# Shaping a minibinder against RecX

We began with a 64-residue minibinder that had no reliably modelled position on its target, the regulatory protein RecX from Caldanaerobius. Every structure and verdict here came from computation, with no affinity ever measured.

The target: MEDCLKEIFDLSLRYLMHRMRTKREMVDYLKKHLYDSEVIDQCISMLCAYNYIDDEEYCKHYIEYSKEKLKSMKQIYYELMQKGVDKHIITKYLIDYDENEIIFKLLNKKSLWERYRDEHKIINYLLRKGFQYENIKKVLKEAT

The starting binder: MSYQKRLVIKMAKHYLKAIKSGNLPSGFSESRFFLLLAGVKKYFPNKSIKDIIKEFGLDDLDDQ

Here is the predicted structure of the unmutated complex.
């Protein structure tokens, strides 16, 4: 009982030392270790109370990380949803995401232009990455 | 400082405070403090553990 809670909490801290986790990620991890749902709920409650798990902070940092990786809003939204972050939190922190700046940065990468000279190939590549067509066309017009 | 670095430092500080109070809450282990310090060291590879303890206030065990 208390020893089980100490064990699960210790496991949770080791999991968090590697990187930040969402509540869903932690629940899924602890379930893989076959802990009872009651003990998992107690552990999650403690982790949240100590602010060791905070989906809102996770979302903010994931968006900043994803910005550095030049991800589209669509890709970021999907990935955060898969991680169990509430959609209202995701929408809140994506509202200021400048997707056109990201497209601009991608279009200024020398490797992209070295690979493609065809505007249609570049558009198709960006569409596959989840960028909106209208934003792609707008940024391409400004670059020409 | 990244969120992850702040999180690991926060966990270490909470364990230190629990150890100093003598009342370890359920789920806390006194020996885990040193593992958390190793975790902090991972994020500050160019600092000694002694320097990390001083810089981030993890030496509260020496306080009254």
């Amino acid at each position: 009982m208390e020893d089980c809670l100490k064990e699960i909490f210790d496991l949770s801290l080791r999991y968090l030392m590697h990187r930040m986790r969402t509540k869903r990620e932690m629940v899924d991890y602890l379930k893989k270790h076959l802990y009872d749902s009651e003990v998992i709920d107690q552990c999650i409650s403690m982790l949240c109370a100590y602010n060791y798990i905070d989906d809102e902070e996770y979302c903010k940092h994931y968006i900043e990380y994803s910005k550095e990786k030049l991800k589209s809003m669509k890709q970021i939204y999907y990935e955060l949803m898969q991680k169990g972050v509430d959609k209202h939190i995701i929408t809140k922190y994506l509202i200021d995401y400048d997707e056109n700046e990201i497209i601009f940065k991608l279009l200024n990468k020398k490797s992209l232009w070295e690979r493609y000279r065809d505007e249609h190939k570049i558009i198709n590549y960006l569409l596959r990455k989840g960028f909106q067509y209208e934003n792609i066309k707008k940024v391409l017009k400004e670059a020409t | 400082m990244s969120y992850q670095k702040r999180l690991v430092i926060k966990m270490a500080k909470h364990y230190l405070k629990a150890i100093k109070s003598g009342n370890l809450p359920s789920g806390f282990s006194e020996s885990r403090f040193f593992l958390l310090l190793a975790g902090v060291k991972k994020y500050f590879p160019n600092k000694s553990i002694k320097d990390i303890i001083k810089e981030f206030g993890l030496d509260d065990l020496d306080d009254q």

Each mutant was built on, and compared with, the best design up to that point, which we will call the parent sequence.

## The first helix and the loop

The first mutant, H14D+G27E, placed acidic residues in the binder's first helix and the following loop, where no contacts could yet be assigned. It was expected to enhance affinity and became the parent sequence. Binder Asp14 rested against target Tyr52 and hydrogen-bonded to it, while binder Glu27 lay against target Phe9, Met46 and Tyr50, hydrogen-bonding to the last. Pairing carboxylates with tyrosine hydroxyls plausibly settled the binder, though neither replacement was tested alone.

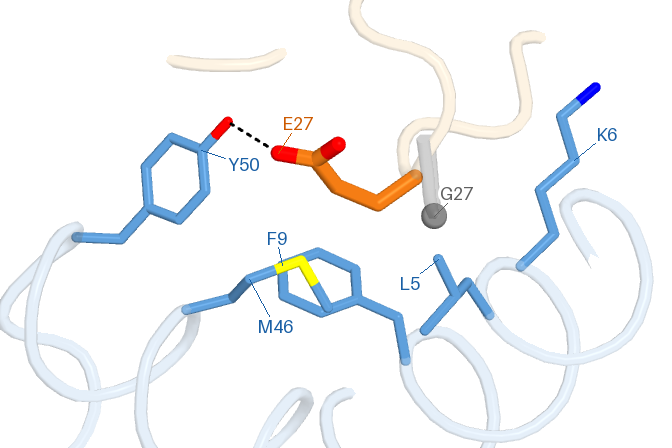
G27E, old residue in gray and new in orange, with target Leu5, Lys6, Phe9, Met46 and Tyr50 in blue. Here and below, any dashes link polar atoms that lie close in one sampled model; the description keeps to bonds found in a majority of the models.

In S26E+F28L, the loop serine had touched target Glu2, and the phenylalanine target Phe9 and Tyr50. The pair was predicted to diminish binding. Neither new side chain held a lasting contact, and the binder shifted. Leucine may have fitted that aromatic patch less well than a ring did.

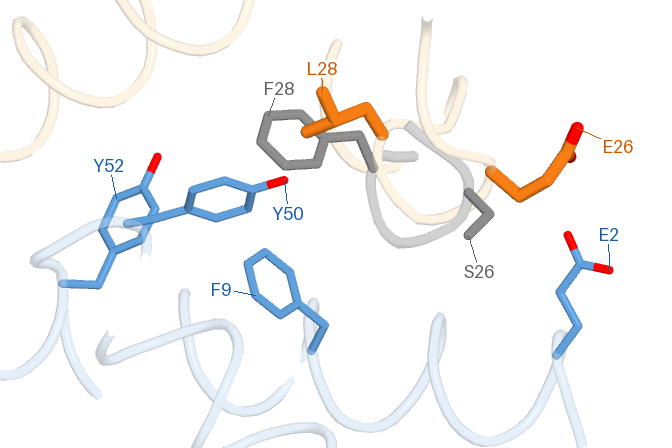
S26E+F28L with target Glu2, Phe9, Tyr50 and Tyr52.

M11I+S26W changed the same serine and a first-helix methionine nestled among target Leu13, Leu16, Met17 and Tyr52. This was predicted to be deleterious. The tryptophan spread over target Glu2, Leu5, Lys6 and Met46, but the isoleucine reached only Tyr52. A shorter, branched side chain probably could not span this hydrophobic surface, although the tryptophan may have contributed.

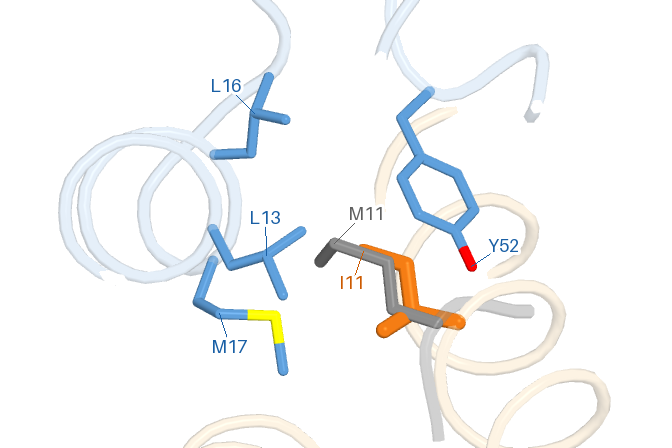
M11I with target Leu13, Leu16, Met17 and Tyr52.

F28E alone exchanged the ring beside target Phe9 and Tyr50 for a carboxylate. It was expected to reduce affinity. The binder moved, and the glutamate formed a salt bridge with target Lys6 while approaching the similarly charged Asp3. That ion pair apparently could not make up for lost aromatic packing.

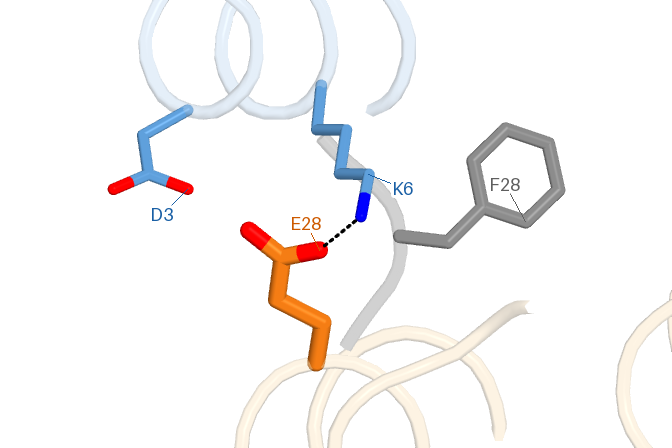
F28E with target Asp3 and Lys6, the old binder superimposed on the new pose.

## The second helix, the loop and the amino terminus

Binder Arg32, in the second helix, made a salt bridge with target Asp10 and sat near target Arg14. Reversing its charge with R32E was predicted to diminish binding sharply. No dependable placement remained, perhaps because target Asp10 repelled the new acid.

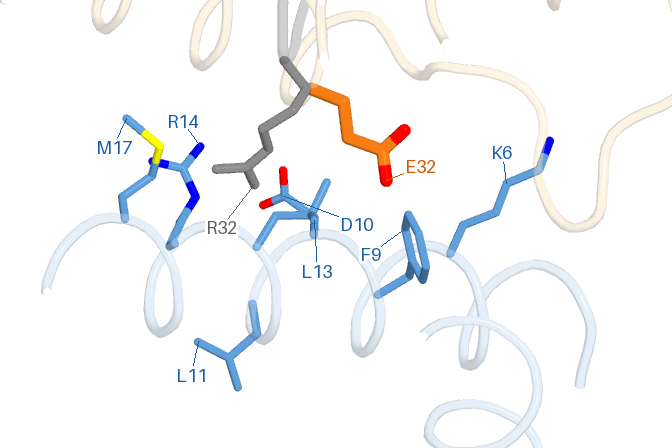
R32E with target Lys6, Phe9, Asp10, Leu11, Leu13, Arg14 and Met17.

What about S26E by itself, at the serine touching target Glu2? It was predicted to be neutral, and the parent sequence stayed. The glutamate met target Glu2 and Leu5, so added packing may have offset charge repulsion. This also pointed to F28L as the likelier cause of the earlier pair's decline.

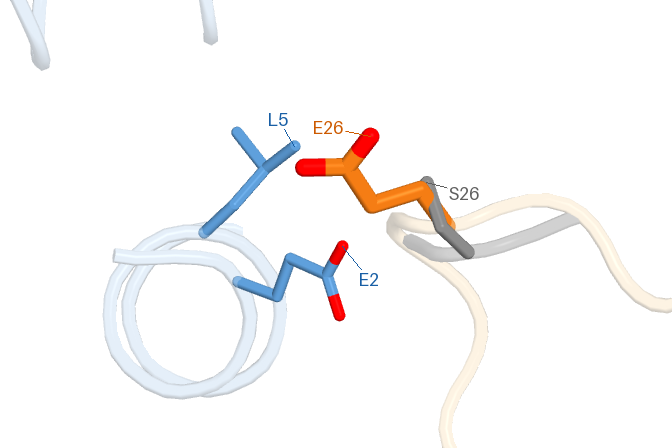
S26E with target Glu2 and Leu5.

Next came Q4V+E27I. Binder Gln4 had hydrogen-bonded to the target backbone at Leu16, Met17 and Met20 and leaned on Arg19; binder Glu27 had engaged target Phe9, Met46 and Tyr50. The mutant was expected to reduce affinity. Valine touched target Met17 and Arg19, while isoleucine met target Leu5, Lys6, Phe9 and Met46 but left Tyr50. Neither side chain could hydrogen-bond, and either loss might have mattered.

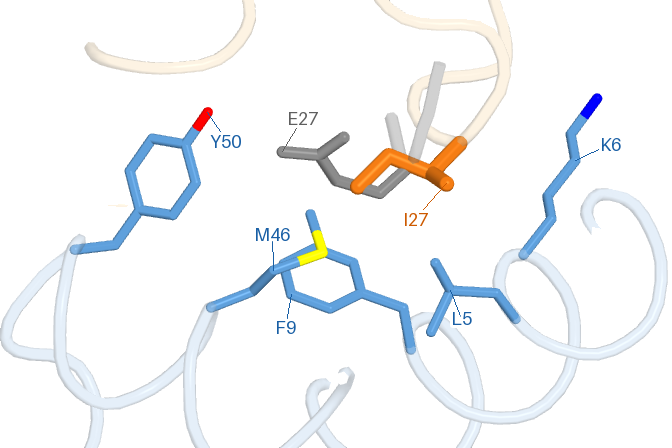
E27I with target Leu5, Lys6, Phe9, Met46 and Tyr50.

E27F+L35E replaced that same glutamate and a second-helix leucine that only grazed target Met17. Predicted binding was essentially unchanged, and the pair was not kept. Phenylalanine still covered target Phe9, Met46 and Tyr50, and the new glutamate formed a salt bridge with target Arg14. Either the ring or the ion pair may have compensated for the missing hydrogen bond.

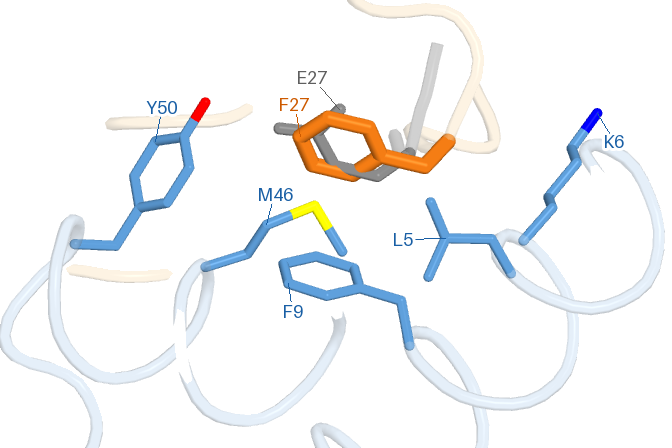
E27F with target Leu5, Lys6, Phe9, Met46 and Tyr50.

## Both ends of the second helix and their neighbours

Y43Q replaced a tyrosine that hydrogen-bonded to the target backbone at Met17 and His18. It was predicted to boost binding and was carried forward. The glutamine merely brushed target Met17, but binder Arg32 gained packing against target Phe9 and Leu13, and binder Asp14 moved its packing from target Tyr52 to Tyr50. The binder may have settled more comfortably, though other contacts were lost and the cause remained unclear.

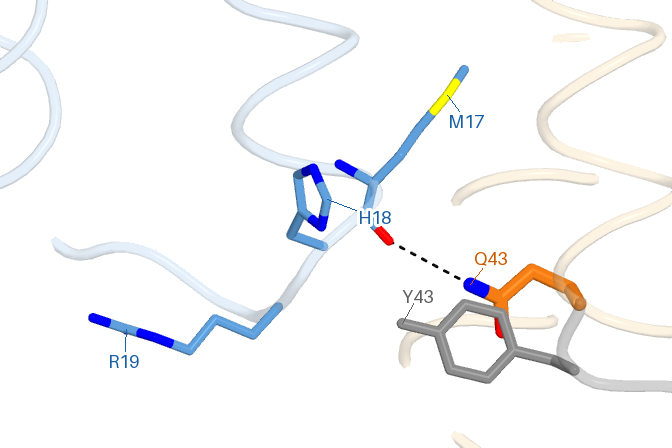
Y43Q with target Met17, His18 and Arg19.

P25S+R32M altered a loop proline at the fringe of target Tyr50 and the arginine now against target Phe9, Asp10 and Leu13. Together they were predicted to be strongly deleterious. Serine stayed peripheral, and methionine touched target Asp10 and Leu13 without a salt bridge. Binder Lys10 also lost its hydrogen bond to the target Tyr50 backbone. Removing proline might have loosened the loop, but this mutant could not separate the two effects.

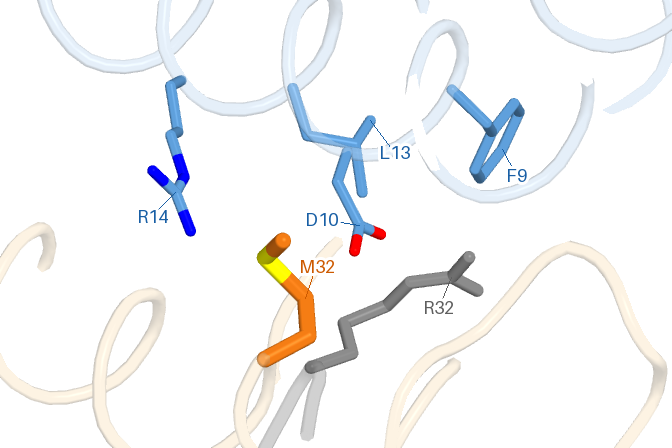
R32M with target Phe9, Asp10, Leu13 and Arg14.

Q43E put a charge where glutamine had skimmed target Met17. This was expected to reduce affinity greatly. The glutamate was just as marginal, yet binder Lys10 and Asp14 lost contacts with target Tyr50, and binder Leu35 left target Asp10. Local contacts did not explain so large an effect.

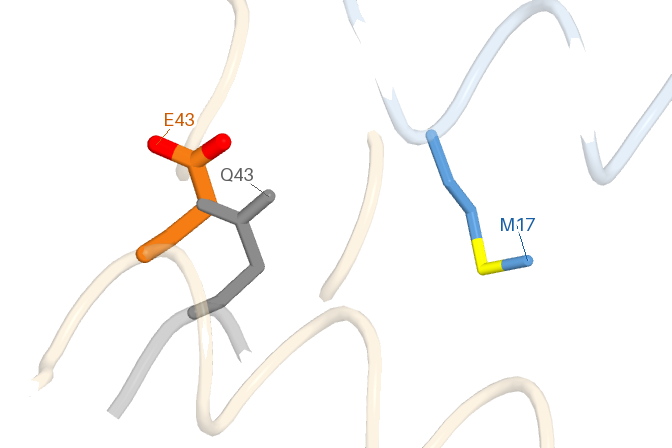
Q43E with target Met17.

In Y15H+S26E, the first-helix tyrosine had no persistent partner, and the serine lightly touched target Leu5 and Lys6. The combination was predicted to diminish binding severely. Histidine found no partner either, while glutamate lay against target Lys6 and the acidic Glu2. Binder Lys10 and Asp14 again lost their target Tyr50 contacts. Repulsion seemed an incomplete explanation, since S26E had been neutral in the previous parent sequence.

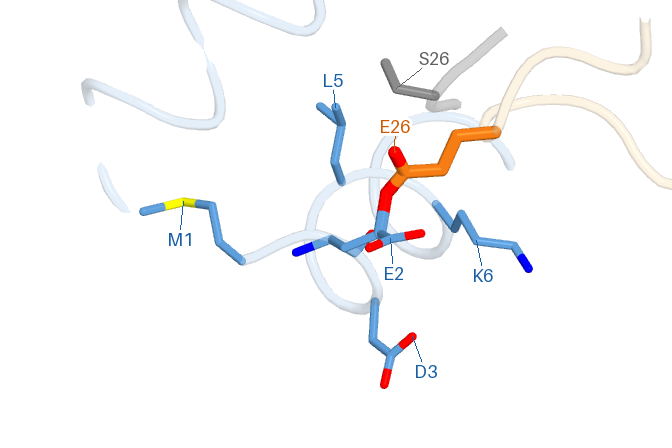
S26E with target Met1, Glu2, Asp3, Leu5 and Lys6.

S31N enlarged a second-helix serine that just reached target Asp10. It was predicted to be deleterious. Asparagine made no consistent contact, and binder Met11 withdrew from target Leu16 and Met17, suggesting an indirect cost to hydrophobic packing.

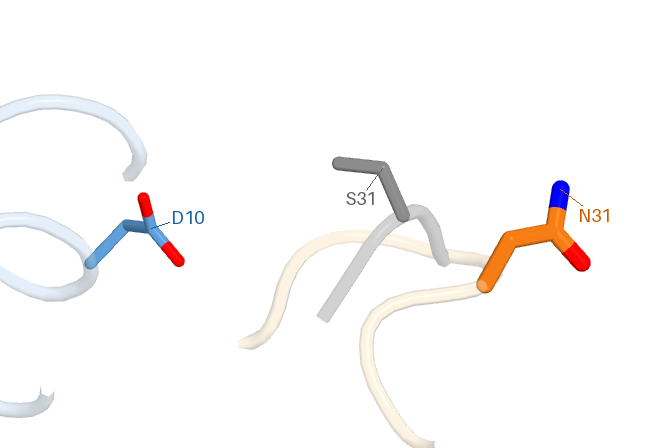
S31N with target Asp10.

## The helical face around target Leu13 and Leu16

Q4E revisited the glutamine bonded to the target backbone at Leu16, Met17 and Met20. The replacement was expected to reduce affinity. Glutamate still leaned on target Arg19 but kept only the Met20 hydrogen bond. The likely reason was that an amide can both donate and accept hydrogen bonds, whereas a carboxylate only accepts.

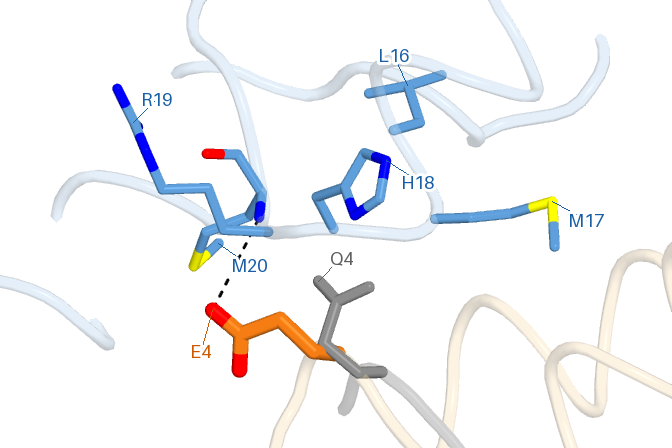
Q4E with target Leu16, Met17, His18, Arg19 and Met20.

M11R+L35F changed the methionine against target Leu13, Leu16, Met17 and Tyr52, and the leucine now against target Asp10, Arg14 and Met17. It was predicted to be highly deleterious. The binder could no longer be placed with confidence. Burying a charge in a hydrophobic patch was a plausible cause, though the bulkier phenylalanine could also have interfered.

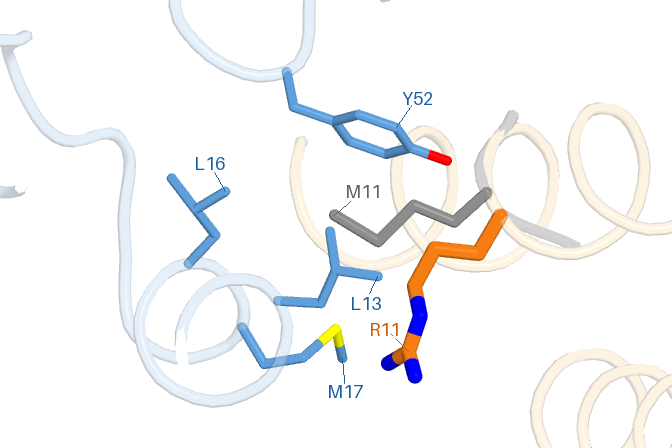
M11R with target Leu13, Leu16, Met17 and Tyr52.

Y15H+R32M replaced the unengaged tyrosine and the arginine that lay on target Phe9 and Leu13 and paired with Asp10. This mutant was predicted to be beneficial and became the parent sequence. Histidine grazed target Leu13, and methionine rested on Asp10 and Leu13. Binder Phe28 regained target Phe9 and Tyr50, and binder Asp14 its packing on target Tyr52, perhaps outweighing losses elsewhere. Both replacements had fared badly with other partners, so their effects seemed to depend on context.

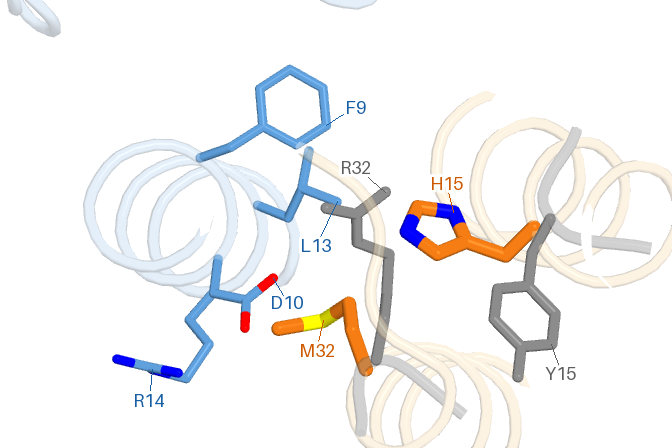
Y15H+R32M with target Phe9, Asp10, Leu13 and Arg14.

## The whole interface

That mutant was the best overall, carrying H14D+Y15H+G27E+R32M+Y43Q. Its interface was confidently modelled, and its predicted binding far exceeded that of the start.

Its sequence: MSYQKRLVIKMAKDHLKAIKSGNLPSEFSESMFFLLLAGVKKQFPNKSIKDIIKEFGLDDLDDQ

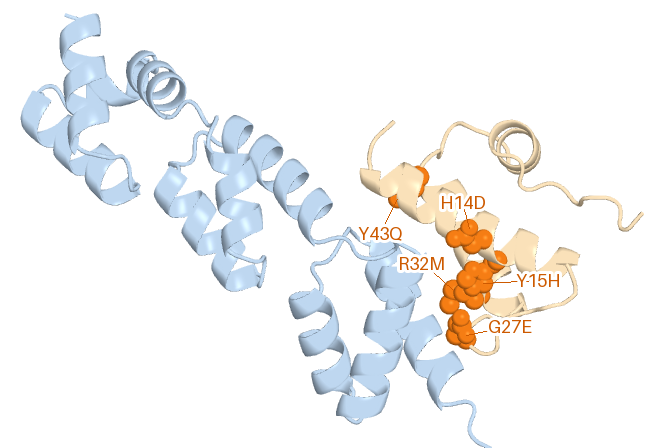
The final complex, target in pale blue and binder in pale orange, with side chains that differ from the start as orange spheres.

So what did this target want? On the binder's first helix, the predictions favored an amide at position 4 to meet the target backbone, a long nonpolar side chain at 11 to span target Leu13, Leu16 and Tyr52, and aspartate at 14 to hydrogen-bond with that tyrosine. Binder Tyr3, Leu7 and Lys10 added packing but were never varied.

In the binder's loop, they favored a residue at 27 that reached target Phe9, Met46 and Tyr50, and an aromatic ring at 28, with Ser29 hydrogen-bonding to target Asp10. On the second helix, position 32 accepted arginine or, alongside binder His15, methionine, both long enough to touch target Asp10 and Leu13. Binder Leu36 covered target Met17, while serine was preferred at 31 and glutamine at 43.

The predictions disfavored acids at binder positions 4, 28, 32 and 43, as well as the paired replacements that removed Met11 or Pro25. They also argued against judging a replacement from a single combination.